A surface made largely of loops, rich in glycine, alanine and proline, gives an antibody little to hold beyond exposed backbone and small nonpolar patches. That was the problem posed by this site on a fimbrial-type adhesion domain-containing protein from Pseudomonadota.

Target sequence: MPTQNVLLQDTPLGKFRGVGSTAGTKTFQVRIDNCPKGFNQISYKLSPVGGVIAGSPGVLPLEAGSTVSGVSIRITDSQGAPAAFDTATKVEGYDKEAGGSYSIPMQASYIQTDATMKPGTVKGSLNVVLEYQ

The starting antibody Fv had a heavy chain (HC) and a light chain (LC): VH: EVQLQESGPSLVKPSQTLSLTCSVTGDSISSNNISWIRKFPGNKLEYMGYIEGGGNTKYHPSLKSRISITRDTSKNQHYLQLSSVTTEDTATYYCANNYLNYWGEGTLVTVSA VL: DIVLTQSPATLSVTPGDSVSLSCRASQSVGIFLHWYQQKSHESPRLLIKYASTSVSGIPSRFSGSGSGTDFTLSINSVETEDFGMYFCQQTYGFIVTFGGGTKLEIK

This is the structural model for those sequences.
Amino acid sequence: MPTQNVLLQDTPLGKFRGVGSTAGTKTFQVRIDNCPKGFNQISYKLSPVGGVIAGSPGVLPLEAGSTVSGVSIRITDSQGAPAAFDTATKVEGYDKEAGGSYSIPMQASYIQTDATMKPGTVKGSLNVVLEYQ
Amino acid sequence: EVQLQESGPSLVKPSQTLSLTCSVTGDSISSNNISWIRKFPGNKLEYMGYIEGGGNTKYHPSLKSRISITRDTSKNQHYLQLSSVTTEDTATYYCANNYLNYWGEGTLVTVSA
Amino acid sequence: DIVLTQSPATLSVTPGDSVSLSCRASQSVGIFLHWYQQKSHESPRLLIKYASTSVSGIPSRFSGSGSGTDFTLSINSVETEDFGMYFCQQTYGFIVTFGGGTKLEIK
Repeated sequence: MPTQNVLLQDTPLGKFRGVGSTAGTKTFQVRIDNCPKGFNQISYKLSPVGGVIAGSPGVLPLEAGSTVSGVSIRITDSQGAPAAFDTATKVEGYDKEAGGSYSIPMQASYIQTDATMKPGTVKGSLNVVLEYQ
Repeated sequence: EVQLQESGPSLVKPSQTLSLTCSVTGDSISSNNISWIRKFPGNKLEYMGYIEGGGNTKYHPSLKSRISITRDTSKNQHYLQLSSVTTEDTATYYCANNYLNYWGEGTLVTVSA
Repeated sequence: DIVLTQSPATLSVTPGDSVSLSCRASQSVGIFLHWYQQKSHESPRLLIKYASTSVSGIPSRFSGSGSGTDFTLSINSVETEDFGMYFCQQTYGFIVTFGGGTKLEIK
């Protein structure tokens, strides 16, 4: 799949209200293009680059070169539920006869992960892995 | 796929600092995202903390005053230091990737006078 | 910390039996509950993630169920290689915790 970039706006540390609080939520679409016709279903998995940070539902590990401390990025579905990484989720509306392109709405937020925070750059990545049945 | 191996002394005296090394092979992203876990006598597991690709660490609150997790990216090695140990720190120590699906073999550290 | 209570502490079975192992959380963890097997002199092995999601390479006789506070690991037709320790683990809280374990032994 082609690379998608999601840019979150700079967010002051004063917006965080304790460990687990989020700020700077942005909606985005995971685009799944050129799906082949003829399968019974297609599913996607979200696989964070660098693994899953233990004890942090939906939170991406920060890439090397990030300079922030005590803040990370949380991925949720459109209803705000934390992503369950490496779990197959059906692409709703797949047309077996036509295939096509699909968009999955999601959210990304900054999340406070420690009581002590230092400002800095924040970058995380995840892969979208498709499964066909 | 990630291969991990713990090394260090098997015996440490009370009040000293326990120091362990985790040697990691695999892709560089997996090698930079490492957790430490210990298993006490009686089969109780404790997640001690982690370091991530950006260099940030997170520690179990009960250990926060005594623990340090560091790394040397040029050697693909991670280091655990636990200061002021007591006999209650006797355990088998593991390093693992942050998915916790690749674990080292573990190393038993006994704290005894 | 979120406390995970596993029961029974020991479960003695004959190969071929089907068994269920319980894990109860002190507060809701949603589906962020995982199961591990650890045989003697081995490292833990991930069996089930996110309460019920199968892990590649794990025999289909292992299955998980539950959400919130009550979770079950089921083993249909226990085989001799299945004897050992079983741990649940939660990753909902910012501090990962494990259950005390259930020992599955031959009897």

Residues are numbered sequentially along each chain, not by an antibody scheme. All structures and outcomes here were computed predictions of the interface, not measurements.

The first variant, HC N56T, replaced a CDR-H2 asparagine that hydrogen-bonded to the backbone of target V68. In the predictions, it appeared to compromise binding, so the starting design remained the running best. No reliable pose emerged, but threonine's shorter reach may have put that bond out of range.

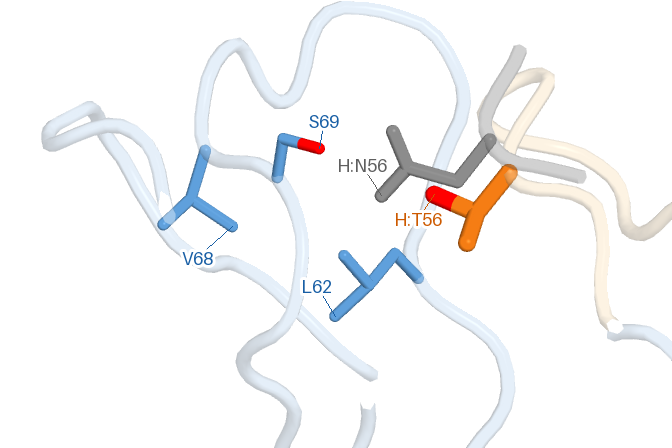
HC N56T near target L62, V68 and S69, with the old side chain gray, the new one orange and target residues blue. Here and below, any dashes link polar atoms that lie close in one sampled model; the discussion ignores those that don't recur across predictions.

HC N33D altered a CDR-H1 residue that rested against target G50. The computed verdict was detrimental, and the substitution was dropped. The complex could not be modelled with confidence. Aspartate is about the size of asparagine, which suggests that the cost lay in bringing a charge against an uncharged loop.

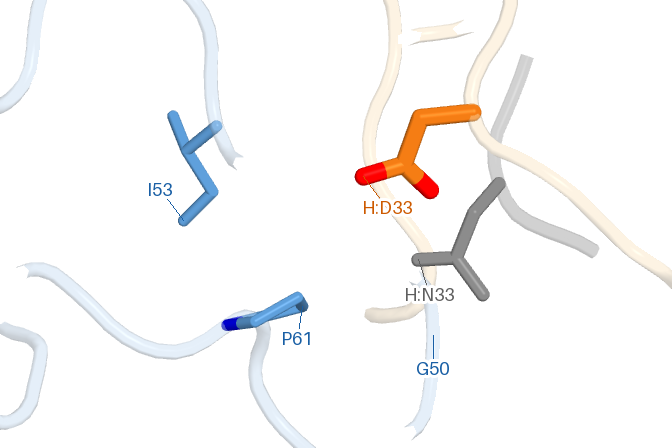
HC N33D beside target G50, I53 and P61.

Next came HC I29S + LC I95H. The HC isoleucine, in CDR-H1, lay against target V49 and G50, while the LC one, in CDR-L3, had no consistent partner. With both replaced, the antibody was predicted to bind about equally well, and neither change was kept. The serine only grazed target G50 and the histidine target G55, so the original packing probably contributed little.

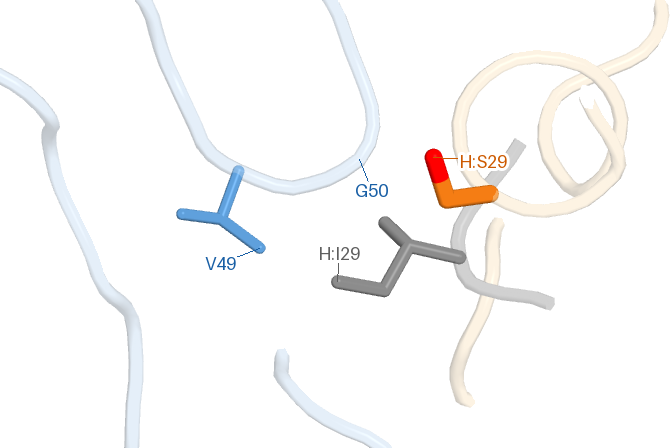
HC I29S with target V49 and G50.

LC Y50K + T53I changed CDR-L2, where the tyrosine covered target A84 and F85 and hydrogen-bonded to the latter's backbone, and the threonine brushed target T87. The pair appeared to weaken predicted binding and was discarded. There was no trustworthy pose to inspect. Losing the ring and its bond is a plausible cause, although the two substitutions were not separated.

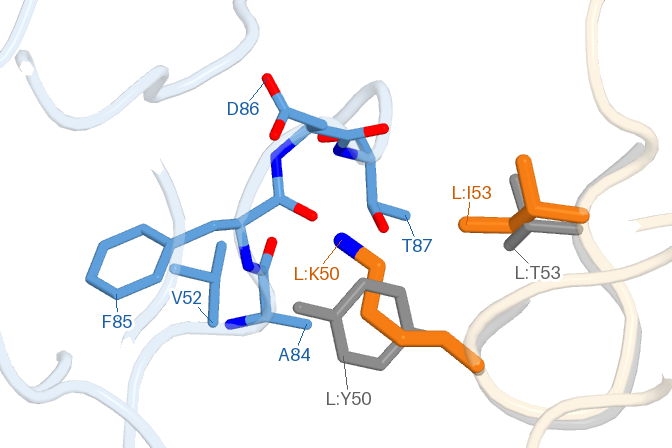
LC Y50K + T53I laid onto the earlier design's pose, near target V52, A84, F85, D86 and T87.

LC F32I removed a CDR-L1 ring that sat on target P57. The modelling judged it detrimental, so phenylalanine stayed. The variant's placement was uncertain, but a flat aromatic face tends to fit proline well, and branched isoleucine may have been a poor stand-in.

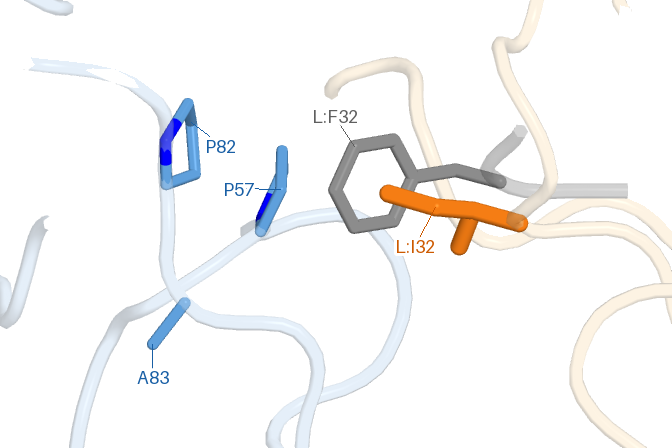
LC F32I near target P57, P82 and A83.

HC E52Q neutralized a CDR-H2 glutamate that leaned on target L62 and hydrogen-bonded to its backbone. With this change, the antibody was expected to bind worse, and the running best stood. No dependable pose was found. The amide swaps an acceptor oxygen for a donor group, which may have disturbed the bond without adding any packing.

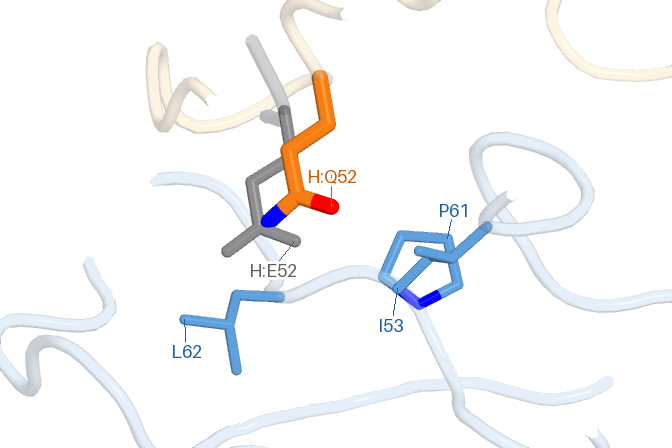
HC E52Q with target I53, P61 and L62.

HC G53V added a side chain to the neighboring glycine, which skimmed target L62, E63 and A64. It appeared neutral in the predictions and was not carried forward. Valine settled against target P61, but hydrogen bonds from HC G54 to target L62 and from HC K58 to target T113 disappeared. The gain and the losses may have cancelled.

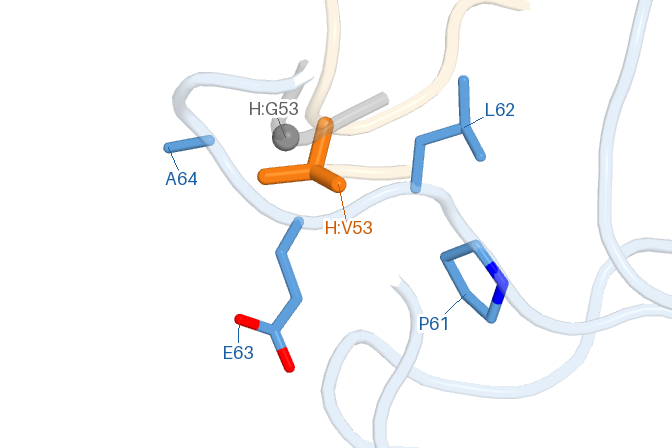
HC G53V beside target P61, L62, E63 and A64.

LC I95M returned to the CDR-L3 position that lacked a stable contact. The computed verdict was inconsequential, and isoleucine was retained. Methionine found no lasting partner either, suggesting that this side chain lay outside the working interface.

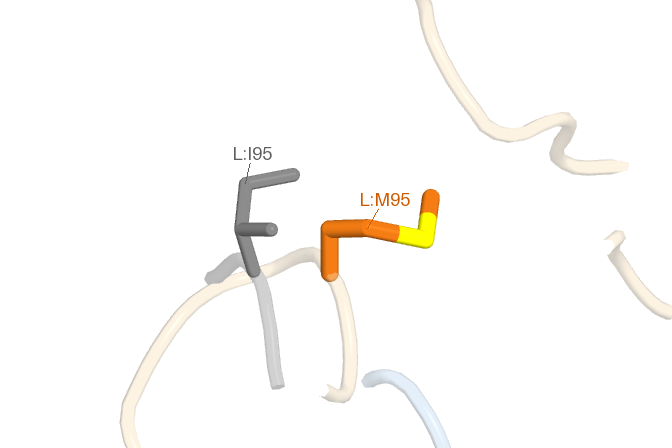
LC I95M, with no target residue close enough to be drawn.

HC N33V + E52H replaced both the asparagine on target G50 and the glutamate bonded to target L62. With the two together, the antibody was predicted to bind far better, and this variant became the running best. HC V33 packed against target G51 and made a main-chain hydrogen bond with target G50, while HC H52 lay against target P61 and L62. A compact nonpolar group and a ring probably suited this hydrophobic stretch better than an amide and a carboxylate. Neither substitution was tested alone, so the credit belongs to the pair.

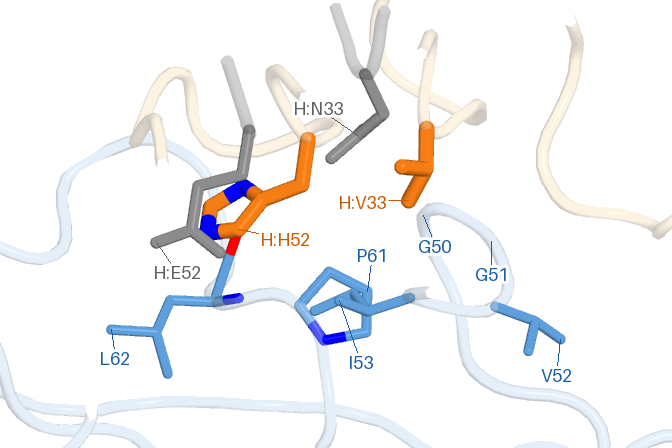
HC N33V + E52H among target G50, G51, V52, I53, P61 and L62.

On that background, HC Y99R replaced a CDR-H3 tyrosine that now only grazed target D86. It appeared to boost predicted binding and joined the running best. Arginine made light contact with target V52, A54, F85 and D86. Elsewhere, HC V33 gained packing against target I53, while target S56 gained a main-chain bond with LC G93 and packing from LC F94. A flexible, positive side chain near the target's aspartate may have helped the whole interface settle, since its own contacts were slight.

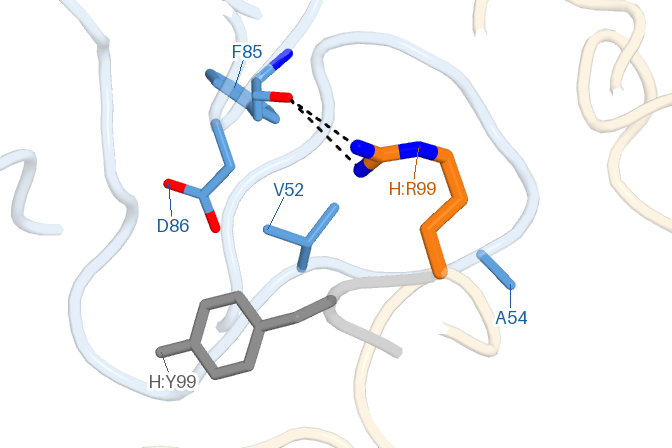
HC Y99R near target V52, A54, F85 and D86, with the old binder laid onto the new pose.

LC F32Y added a hydroxyl to the ring then resting on target P57 and P82. The modelled verdict was strongly detrimental, and the change was rejected. No convincing pose remained. Perhaps the hydroxyl lacked room or a polar partner among the prolines. Together with the isoleucine result, this pointed to a need for a flat, fully nonpolar side chain.

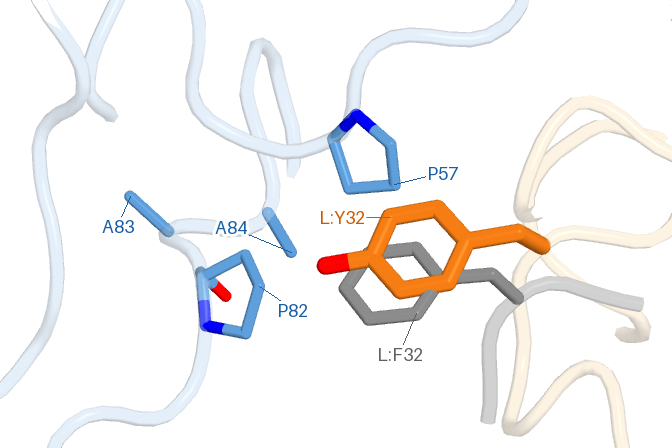
LC F32Y with target P57, P82, A83 and A84.

LC T91A trimmed a CDR-L3 threonine that pressed on target A54. With alanine there, the antibody was expected to bind better, and the substitution entered the running best. Alanine only brushed target A54, G55, S56 and P57, but HC L100 now packed against target A54. Removing bulk may have let the target loop sit more snugly between the two chains.

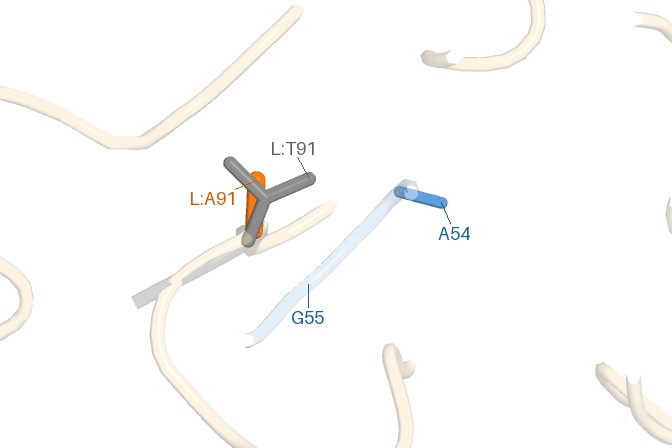
LC T91A beside target A54 and G55.

HC S31D + V33Q changed CDR-H1, where the serine skimmed target G50 and G51 and the valine nestled against target G51, V52 and I53. The pair appeared to compromise predicted binding severely and was dropped. Aspartate kept the serine's faint contacts, while glutamine shifted to target G50, touching it and bonding to its backbone. Some packing was gained elsewhere, but HC G53, N98 and R99 lost their bonds to the backbone of target G50, V52 and F85, respectively. Losing valine's nonpolar fit is a likely explanation, though the added charge may have contributed.

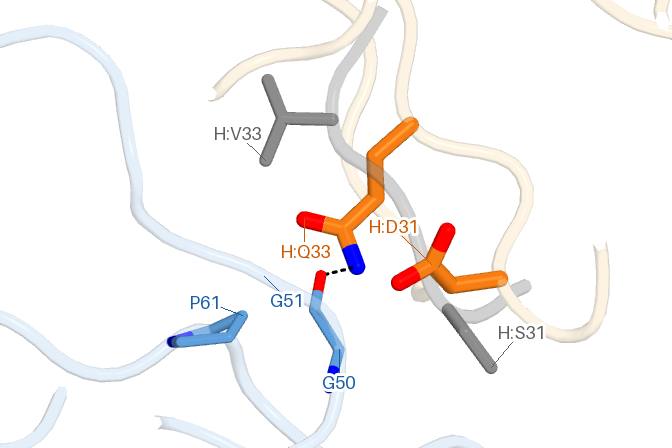
HC S31D + V33Q near target G50, G51 and P61, with the old binder laid onto the new pose.

HC S31T + LC Y92F altered the same serine and a CDR-L3 tyrosine that lightly touched target S56 and P57. The computed verdict was strongly detrimental, leaving the running best unchanged. Phenylalanine packed against target P57 and CDR-H3 gained some packing, but threonine made no steady contact. HC V33 lost its hold on target I53, and HC G53 its main-chain bond with target G50. Those losses may have outweighed the gains, though the contacts did not reveal which substitution was responsible.

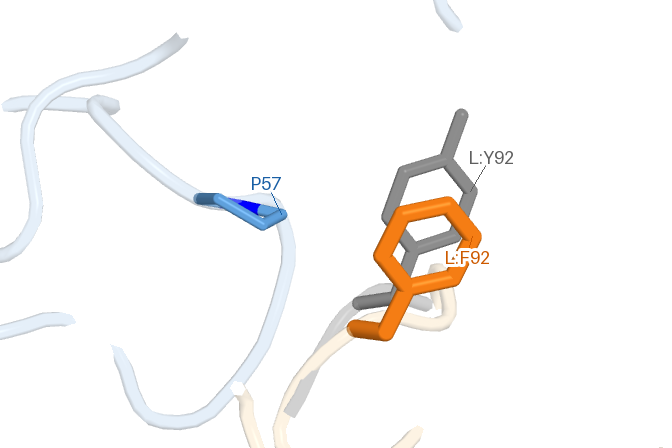
LC Y92F with target P57.

LC Y50H + Y92R replaced two tyrosines. The first lay on target A84 and T87 and bonded to the backbone of target F85, and the second grazed target S56 and P57. With both changed, the antibody was predicted to bind far worse, so neither was kept. Histidine stayed on target A84 but bonded to target T87 instead, while arginine remained peripheral. Despite gains that included a salt bridge from HC K64 to target D114, HC V33 lost its packing against target G51 and V52, and HC G53 its bond with target G50. The LC changes may thus have unseated the HC.

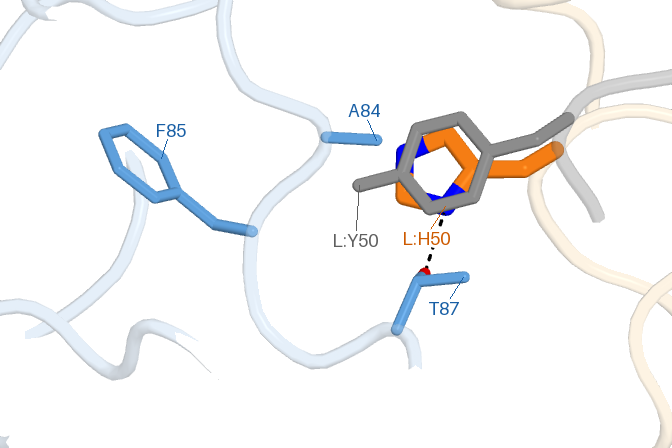
LC Y50H near target A84, F85 and T87.

The best design overall carried HC N33V + E52H + Y99R and LC T91A. It was predicted to bind far better than the start, with a confidently modelled interface.

Final sequence: VH: EVQLQESGPSLVKPSQTLSLTCSVTGDSISSNVISWIRKFPGNKLEYMGYIHGGGNTKYHPSLKSRISITRDTSKNQHYLQLSSVTTEDTATYYCANNRLNYWGEGTLVTVSA VL: DIVLTQSPATLSVTPGDSVSLSCRASQSVGIFLHWYQQKSHESPRLLIKYASTSVSGIPSRFSGSGSGTDFTLSINSVETEDFGMYFCQQAYGFIVTFGGGTKLEIK

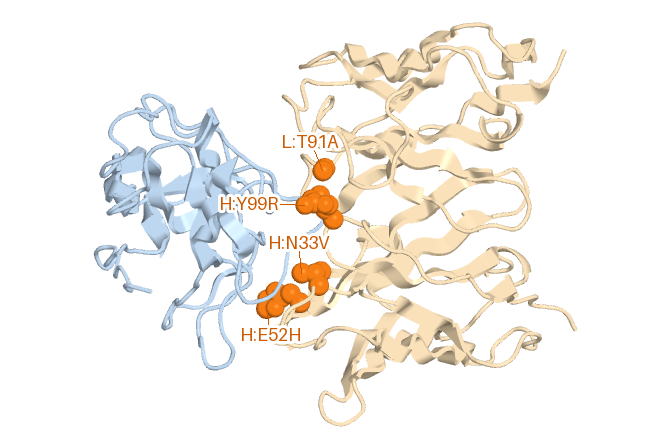
The whole final complex, with the target pale blue, the binder pale orange and side chains that differ from the start as orange spheres.

The predictions favored a close, mostly nonpolar fit around the target loop from G50 to P57. That meant a compact hydrophobe at HC 33 for target G51, V52 and I53, paired with histidine at HC 52 for target P61. It also meant a small residue at LC 91, with HC Y47, HC L100 and LC V96 surrounding target A54. Aromatic rings covered much of the rest: HC Y50 on target I53, LC F32 on target P57 and P82, LC Y50 on target A84 and T87, and LC F94 on target V19, G20, S56 and T113.

The favored polar contacts went to the target's backbone: HC G53 to target G50, HC N98 to target V52, HC R99 to target F85 and D86, HC K58 to target T113, and LC K49, Y50 and G93 to target D86, F85 and S56, respectively. The predictions argued against acidic or long polar residues at HC 33, threonine at HC 56, glutamine at HC 52, and replacing LC F32 or LC Y50. They also gave no reward for extra contacts that came at the cost of the grip on the central loop.